The starting design was a 74-residue minibinder against thiamine phosphate synthase from a Bacteroidota bacterium. Every structure and binding outcome here was computed, and none was measured.

Target: MKLIVISNSGTTENEAQIITSLFEAGLENFHLRKHKLSTKETRALLKKIPDHFHDRIILHSHHKLARAFNLRGIHLTKTHIKRNFKTWLILKLIQFKNPDIVVTTSFNNIGQLFEKDHRHSYNYIFLSPIFDSLNSKFQGGFTEHSLRSAIQKTSIDVIARGGVDISSIEKAYAIGFQGLAFYSSIWKNKDPLAEFNRIVEKFQELKIPIE

Starting binder: SRAAEKERLERRLEAMLRKLEAFARVARGGDPDGEDDDDGETEENVEIQAQFRAAFPDEVAELQREYAEFEASQ

Structure prediction before any mutation:
């Protein structure tokens, strides 16, 4: 099961050092989502992270930098997919250099897993929001039965996002999710590295392989 | 050769991207010699890209068709 960490959306002191410490501790999949940063600021952040970790980073904006830094991949919003010719150009240029580039997106309902989208082939998608952060129960229109059924039927790898914390691991694995995306449980913790290490230990305790 | 076709198509994609970036700088009323290349996620940037496609419809259509033909030959 994939263990994914999404970057903090706000300002975080020593963020590059924290991200680097997560990579040193074994994080293989990091989503850099910083919608308020310019291309120049995003480039500066990437330069602070050692080059040999760049192939673990998936970029949510400023996608041109994915080619420049040999990043793992890009994440596409609905606007990118439907209304952004520049994104199409950049993606094709990235794919020419590396046809194995990872392309991801987000869905907010199960029906989207079964829509035909011939513009992009996604390596995996975030399905969100899955969990209620207050009680770790499924939110709204997501039920255990509907999630299990949809995941079994789709050929798309589905990652649970939203309200995900250490208590989500066993439930998500039992349902058949291909991964978990951690955000607030990491960045709202006073020690993100310690929380990441606890998450890894929980996967090991449950005997769930990390991919 | 196939390698030569790939390189030519890559150069055309890069040229189109540079042309779009130059068009966007002018459309924003920014520095024509500016180096900044903003993300295309805002509604303004999406609209500017629509204006670009409307200004150069044949060139855009030809590039997309050439890419589709290249991809189909894989």
């Amino acid at each position: 099961m994939k263990l994914i960490v999404i970057s903090n959306s706000g300002t975080t002191e020593n963020e590059a050092q924290i991200i680097t410490s997560l990579f040193e501790a074994g994080l293989e999949n990091f989503h850099l989502r910083k919608h308020k940063l310019s291309t120049k600021e995003t480039r500066a952040l990437l330069k602070k992270i050692p080059d040999h970790f760049h192939d673990r980073i998936i970029l949510h904006s400023h996608h041109k930098l994915a080619r420049a830094f040999n990043l793992r991949g890009i994440h596409l919003t609905k606007t990118h997919i439907k209304r952004n010719f520049k994104t199409w150009l950049i993606l094709k240029l990235i794919q020419f250099k590396n046809p194995d580039i990872v392309v991801t997106t987000s869905f907010n309902n199960i029906g989207q897993l079964f829509e035909k989208d011939h513009r992009h082939s996604y390596n995996y998608i975030f399905l969100s929001p899955i969990f209620d952060s207050l009680n770790s129960k499924f939110q709204g229109g997501f039920t255990e039965h509907s999630l299990r059924s949809a995941i079994q039927k789709t050929s798309i790898d589905v990652i649970a996002r939203g309200g995900v914390d250490i208590s989500s691991i066993e439930k998500a694995y039992a349902i058949g999710f291909q991964g978990l995306a951690f955000y607030s449980s990491i960045w709202k913790n006073k020690d993100p590295l310690a929380e990441f290490n606890r998450i890894v230990e929980k996967f090991q305790e449950l005997k769930i392989p990390i991919e | 050769s196939r390698a030569a076709e790939k390189e030519r198509l890559e150069r055309r994609l890069e040229a189109m991207l540079r042309k779009l970036e130059a068009f966007a700088r002018v459309a924003r009323g920014g520095d024509p010699d500016g180096e900044d290349d903003d993300d295309g996620e805002t509604e303004e940037n999406v609209e500017i890209q629509a204006q670009f496609r409307a200004a150069f419809p044949d060139e855009v259509a030809e590039l997309q068709r050439e890419y589709a033909e290249f991809e189909a030959s894989q």

The binder's first helix lay along the target's hydrophobic F85, L89, L93 and F96, with glutamates reaching target K64 and R67. An acidic loop approached target H62 and H80, the second helix met target residues 83 to 86, and the third covered target F85, W88 and F96. Each variant was compared with the baseline, meaning the best design so far. Swaps always refer to binder residues.

## Variant 1: K6L/L20E/Q49L/V60Y

Binder K6, L20 and V60 rested on target F96, K86 and F85, respectively, while Q49 hydrogen-bonded to target N84 and the backbone of F85 and K86. Predicted binding went down sharply, and the complex could not be modelled with confidence. Leucine cannot make Q49's side-chain hydrogen bonds, but any of the swaps could have contributed.

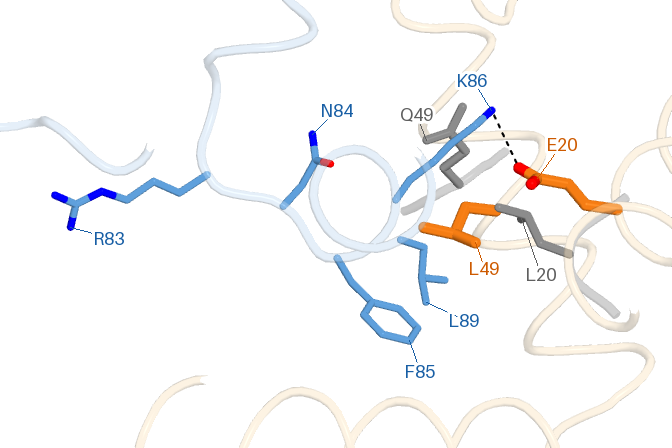
Q49L and L20E near target N84, F85 and K86, with old side chains gray, new ones orange and target residues blue. In every panel, a dashed line is a polar contact in that particular model; the text counts only contacts that most of the models share.

## Variant 2: R53Q

Binder R53 leaned on target F85. Following R53Q, predicted binding was essentially unaltered. Glutamine kept that contact, suggesting that the positive charge mattered little.

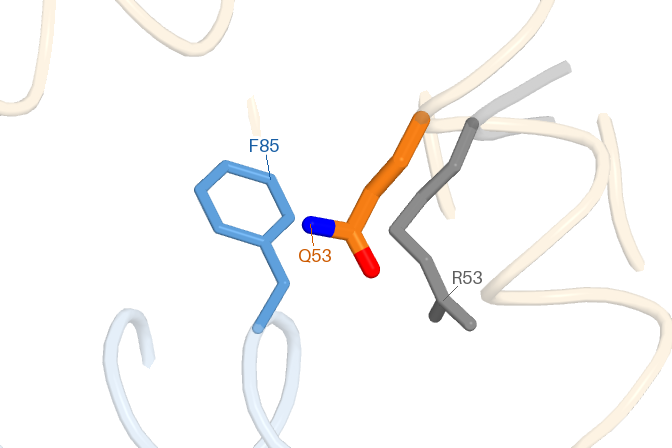
R53Q beside target F85.

## Variant 3: L13Q

Binder L13 sat among target W88, K92, L93 and F96. This variant, set against the baseline, was a much weaker predicted binder. Glutamine still reached target L93 and F96 but lost W88 and K92. A polar amide was probably a costly thing to bury in such a greasy patch.

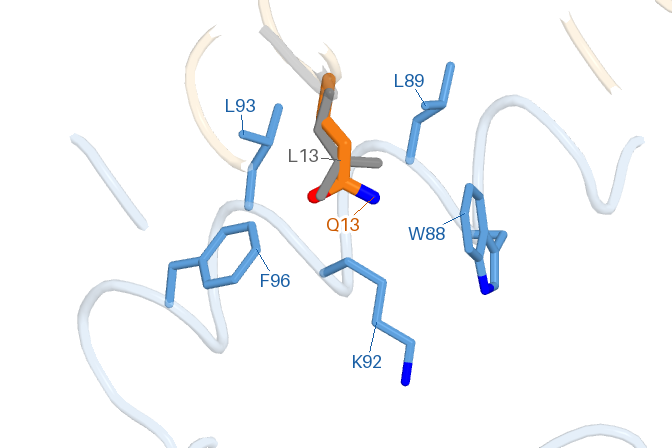
L13Q among target W88, K92, L93 and F96.

## Variant 4: L13V/D38S/E43L/V46I

Besides L13 in its hydrophobic patch, this changed D38, which grazed target T39 and K86, and E43 and V46, which respectively salt-bridged and packed against target R83. Predicted binding stayed about level. V13 touched target L89, L93 and F96, I46 reached target T79, R83 and N84, and S38 and L43 made no lasting contact. Valine may have been tolerable because it kept position 13 nonpolar, though gains and losses could have cancelled.

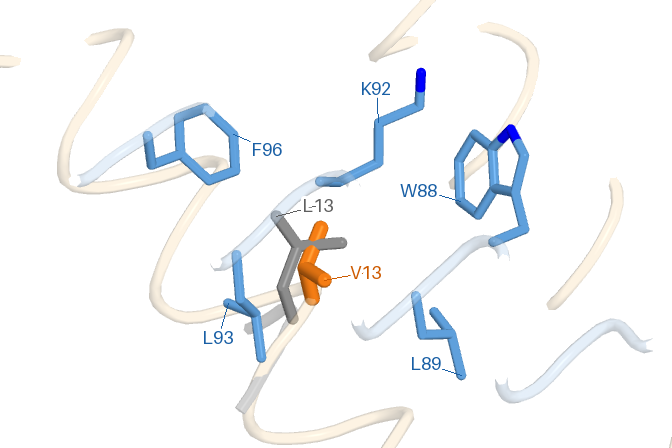
L13V among target W88, L89, L93 and F96.

## Variant 5: E47L

Binder E47, in the second helix, had no stable partner on the target. Following E47L, modelled binding was much the same. Leucine found no partner either, so the added hydrophobic surface apparently went unused.

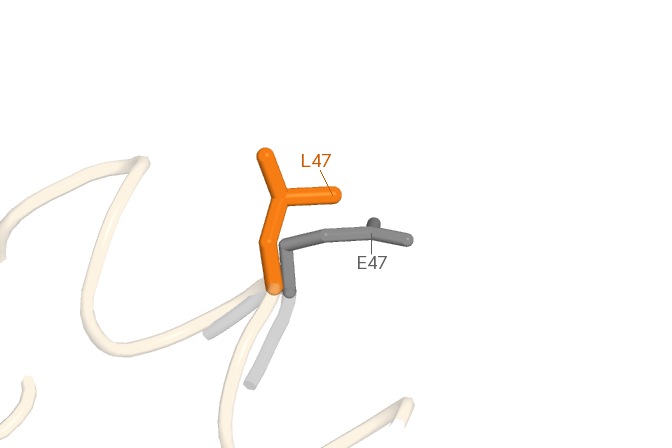
E47L, with no target residue close enough to draw.

## Variant 6: K6Y/L13V/D39Q/E41H

Binder K6 and L13 both touched target F96. In the loop, D39 hydrogen-bonded to the backbone of target H62, and E41 lay against target H80. The variant was a weaker predicted binder than the baseline. Y6 added a hydrogen bond to the target's F96 backbone and V13 packed as in variant 4, but Q39 and H41 lost their partners. Removing loop acids beside a basic surface was a plausible cause, though it was not isolated.

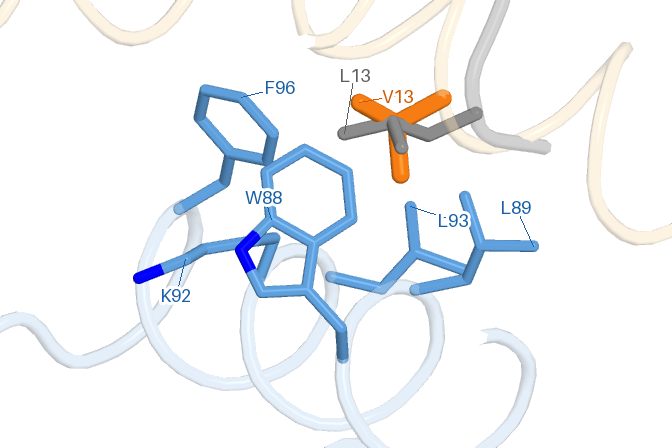
L13V beside target L89, K92, L93 and F96.

## Variant 7: Y67L

Binder Y67 spanned target W88, K92 and F96. Predicted binding stayed roughly put. Leucine kept target W88 and F96, while target K92 paired with binder E71 instead. The aromatic ring seemed dispensable.

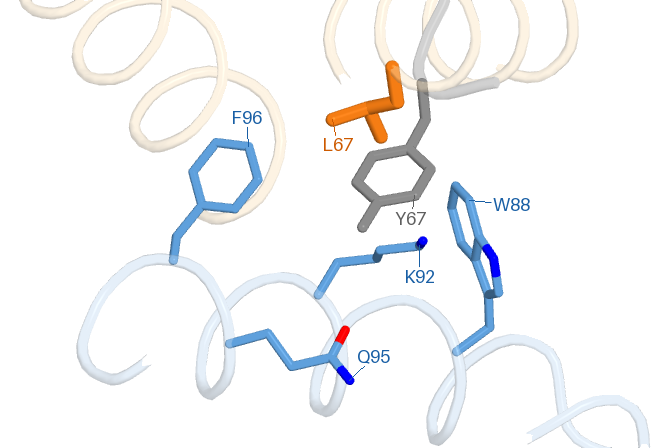
Y67L near target W88, K92 and F96.

## Variant 8: E21R

Binder E21 formed a salt bridge with target K64 and touched target K86. Following E21R, predicted binding was greatly reduced. Arginine put a positive charge next to target K64, most likely turning attraction into repulsion.

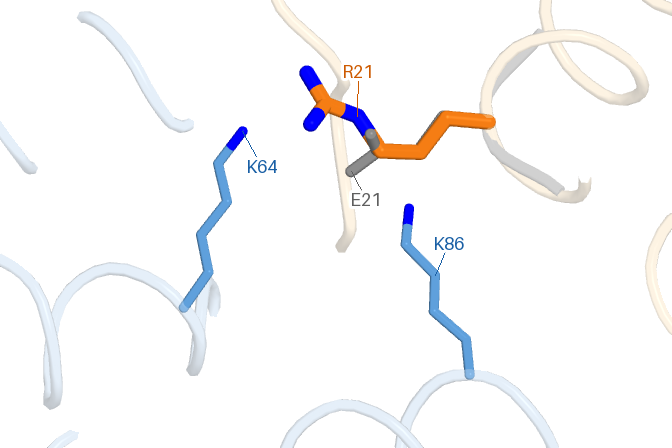
E21R facing target K64 and K86.

## Variant 9: E10T/E41D/R53M/D58A

Binder E10 paired with target R67 and touched target F96, E41 lay against target H80, R53 rested on target F85, and D58 had no regular target contact. The variant was a stronger predicted binder and became the baseline, with all its swaps carried forward.

The shorter D41 hydrogen-bonded to target T77 and T79. Nearby, binder D39 gained a salt bridge to target R83, and binder E43 switched from target R83 to K82. M53 stayed on target F85, T10 only brushed the target, and A58 stayed clear. A better-seated loop may have helped, but no single swap could be credited.

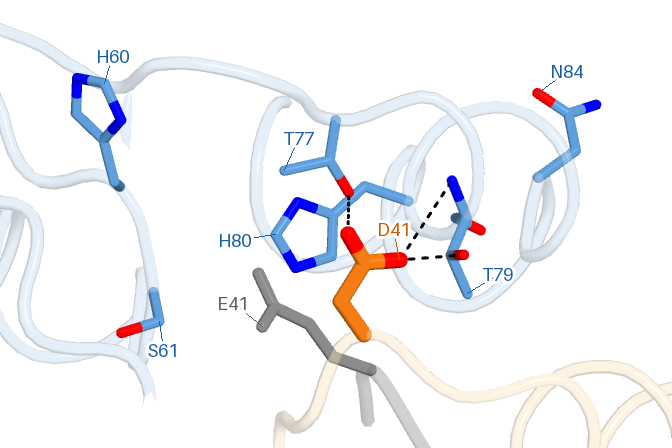
E41D near target T77, T79 and H80.

## Variant 10: E21R

In the new baseline, binder E21 still paired with target K64. Predicted binding again dropped steeply. Arginine now sat close to both K64 and K86 on the target, supporting charge repulsion as the explanation in both backgrounds.

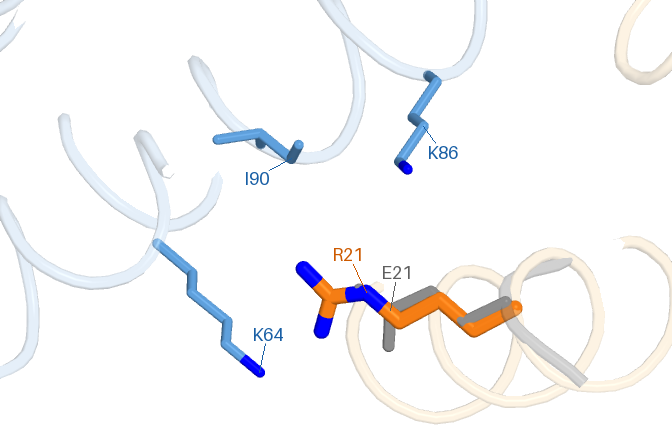
E21R near target K64, K86 and I90.

## Variant 11: Q49Y

Binder Q49 packed against target R83 and F85 and hydrogen-bonded to the backbone of target F85 and K86. Following Q49Y, predicted binding was reduced. Tyrosine touched target R83 and hydrogen-bonded to K86, but the backbone bonds were gone. The bulky ring probably could not place a polar group where the amide had sat.

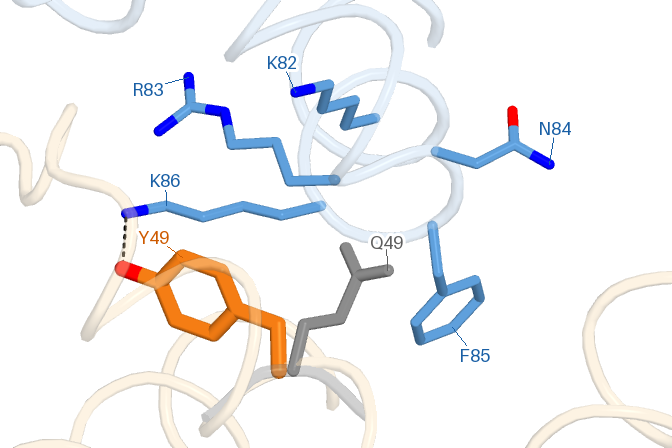
Q49Y beside target R83, F85 and K86.

## Variant 12: L9A

Binder L9 lay against target F96. This variant was predicted to bind more weakly than the baseline. Alanine still touched target F96, but a methyl group presumably buried too little of the ring.

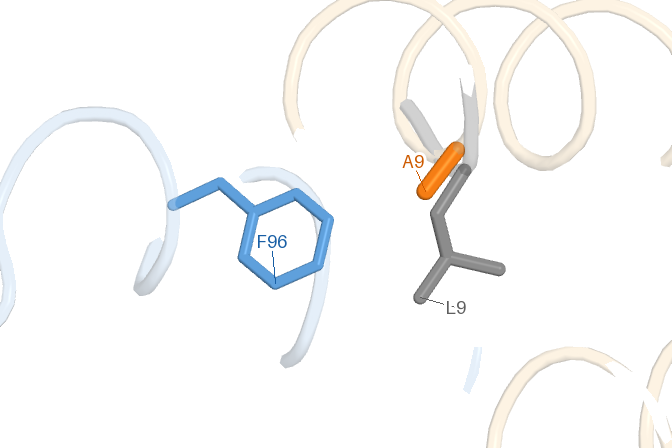
L9A beside target F96.

## Variant 13: Q49D

Binder Q49 was still holding the backbone of target F85 and K86. Predicted binding went up, and Q49D joined the baseline. Aspartate kept those hydrogen bonds and added one to the backbone of target N84, while binder F52 and L63 picked up target F85 and W88, respectively. A short carboxylate suits backbone NH groups at the start of a helix, and the surrounding positive charge probably helped.

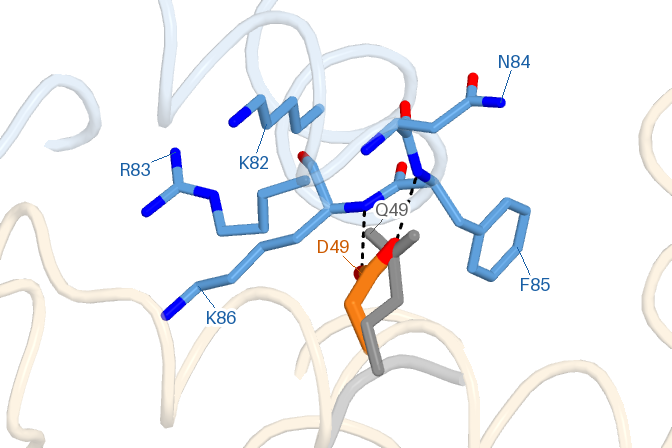
Q49D beside target R83, N84, F85 and K86.

## Variant 14: F70A

Binder F70, in the third helix, packed against target F96. Following F70A, predicted binding was reduced. Alanine no longer reached the target. As at position 9, covering target F96 seemed to need a sizeable side chain.

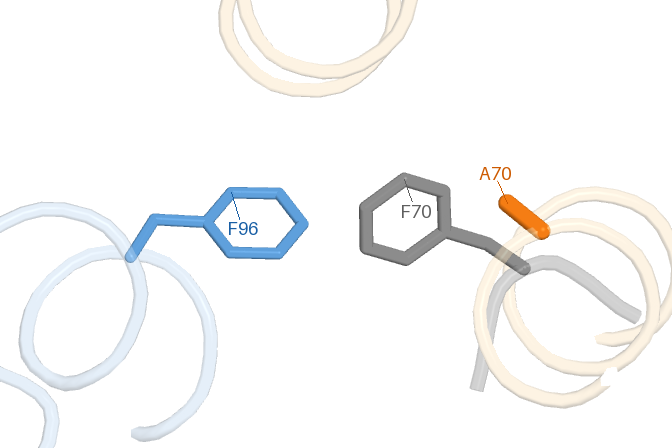
F70A near target F96.

## Variant 15: L9Y/T10I/L13Y/Q64M

Binder L9 and L13 met target F96, with L13 also on target W88 and L93. T10 skimmed the same area, and Q64 lay on target F85 and W88. The variant was a far weaker predicted binder than the baseline. All the new side chains touched the target, Y13 extensively, yet binder D39 lost its hold on target H62 and H63. The extra bulk may have shifted the binder, but the contacts did not single out a culprit.

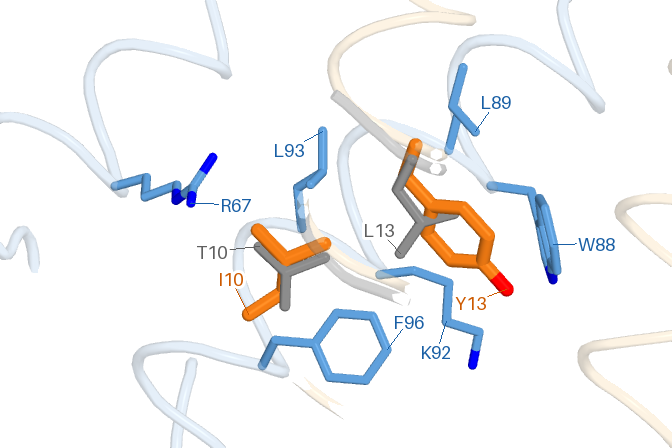
L13Y and T10I near target W88, L89, L93 and F96.

## Variant 16: D41E

Binder D41 hydrogen-bonded to target T77 and touched target T79. Predicted binding hardly moved. Glutamate bonded to target H80 instead, while binder D39 lost its salt bridges to target R83 and K86. Either acid evidently served here, which cautioned against crediting variant 9's gain to E41D alone.

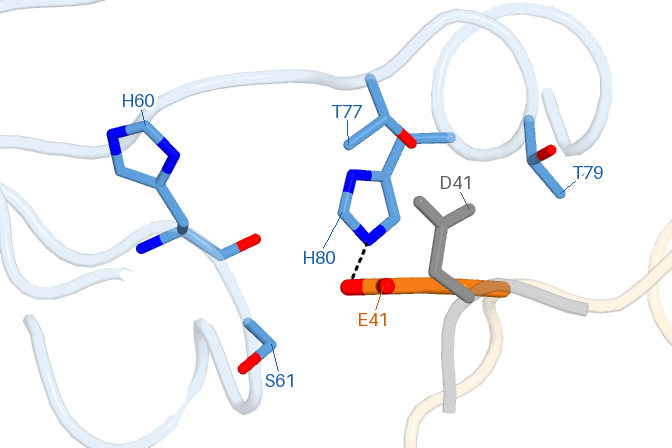
D41E near target T77, T79 and H80.

## Variant 17: K6R/L9M/Y67E/F70L

All these binder residues touched target F96, with K6 also bonding to its backbone and Y67 extending to target W88 and K92. Following the swaps, predicted binding was about unchanged. M9 and L70 kept target F96 covered, R6 only grazed it, and E67 formed a salt bridge with target K92. Binder D39 again let go of target H62 and H63, so that loss alone was unlikely to explain variant 15. Medium-sized hydrophobes appeared adequate at positions 9 and 70, at least in this combination.

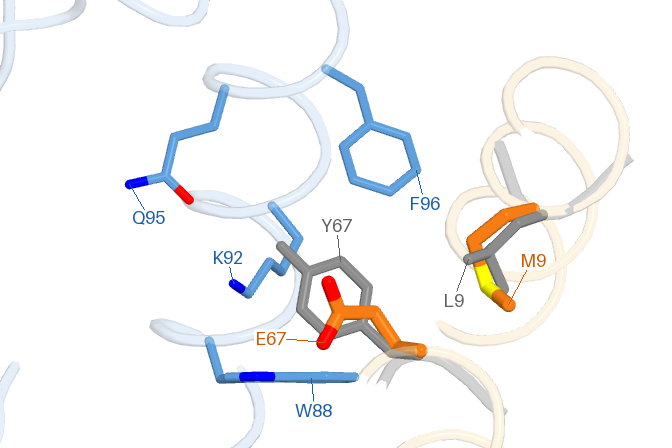
Y67E and L9M near target W88, K92 and F96.

## Variant 18: M16E/D49L/F52W/Q64E

Binder M16, F52 and Q64 surrounded target F85, and D49 held the backbone of target residues 84 to 86. The variant was a much weaker predicted binder than the baseline, with no reliable placement on the target. Leucine at 49 could not keep the side-chain hydrogen bonds, and E16 would bring charge to target F85 and L89. Both were plausible causes, but neither was tested alone.

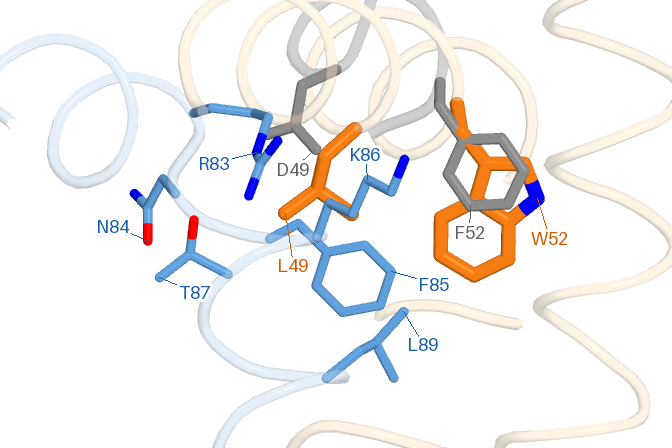
D49L and F52W near target N84, F85 and K86, with the variant laid onto the earlier design's pose.

## What the predictions favored

The best design was variant 13, carrying E10T/E41D/Q49D/R53M/D58A. It had a confidently modelled interface and was predicted to bind better than the start.

Final binder: SRAAEKERLTRRLEAMLRKLEAFARVARGGDPDGEDDDDGDTEENVEIDAQFMAAFPAEVAELQREYAEFEASQ

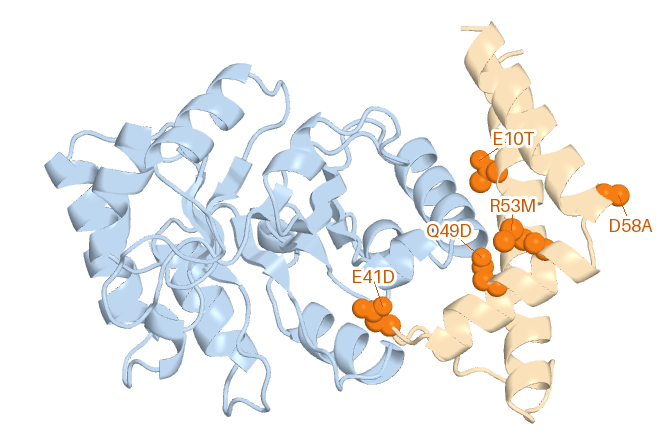
The whole final complex, with the target pale blue, the binder pale orange and side chains that differ from the start as orange spheres.

The predictions favored nonpolar cover for the target's exposed hydrophobic stripe. Binder position 13 suited leucine and accepted valine in one combination. Positions 9 and 70 needed more than alanine against target F96, while binder M16, F52, M53 and V60 enclosed target F85. Positions 47, 53 and 67 were more forgiving.

Beside that stripe, the predictions favored well-placed acids: glutamate at binder 21 for target K64, aspartate at 49 for the backbone of target residues 84 to 86, and either acid at 41. The clearest things to avoid were positive charge at 21, a polar side chain like glutamine at 13 and a bulky ring at 49. Leucine at 49 and added bulk around 9 to 13 also looked unfavorable, though they appeared only alongside other swaps.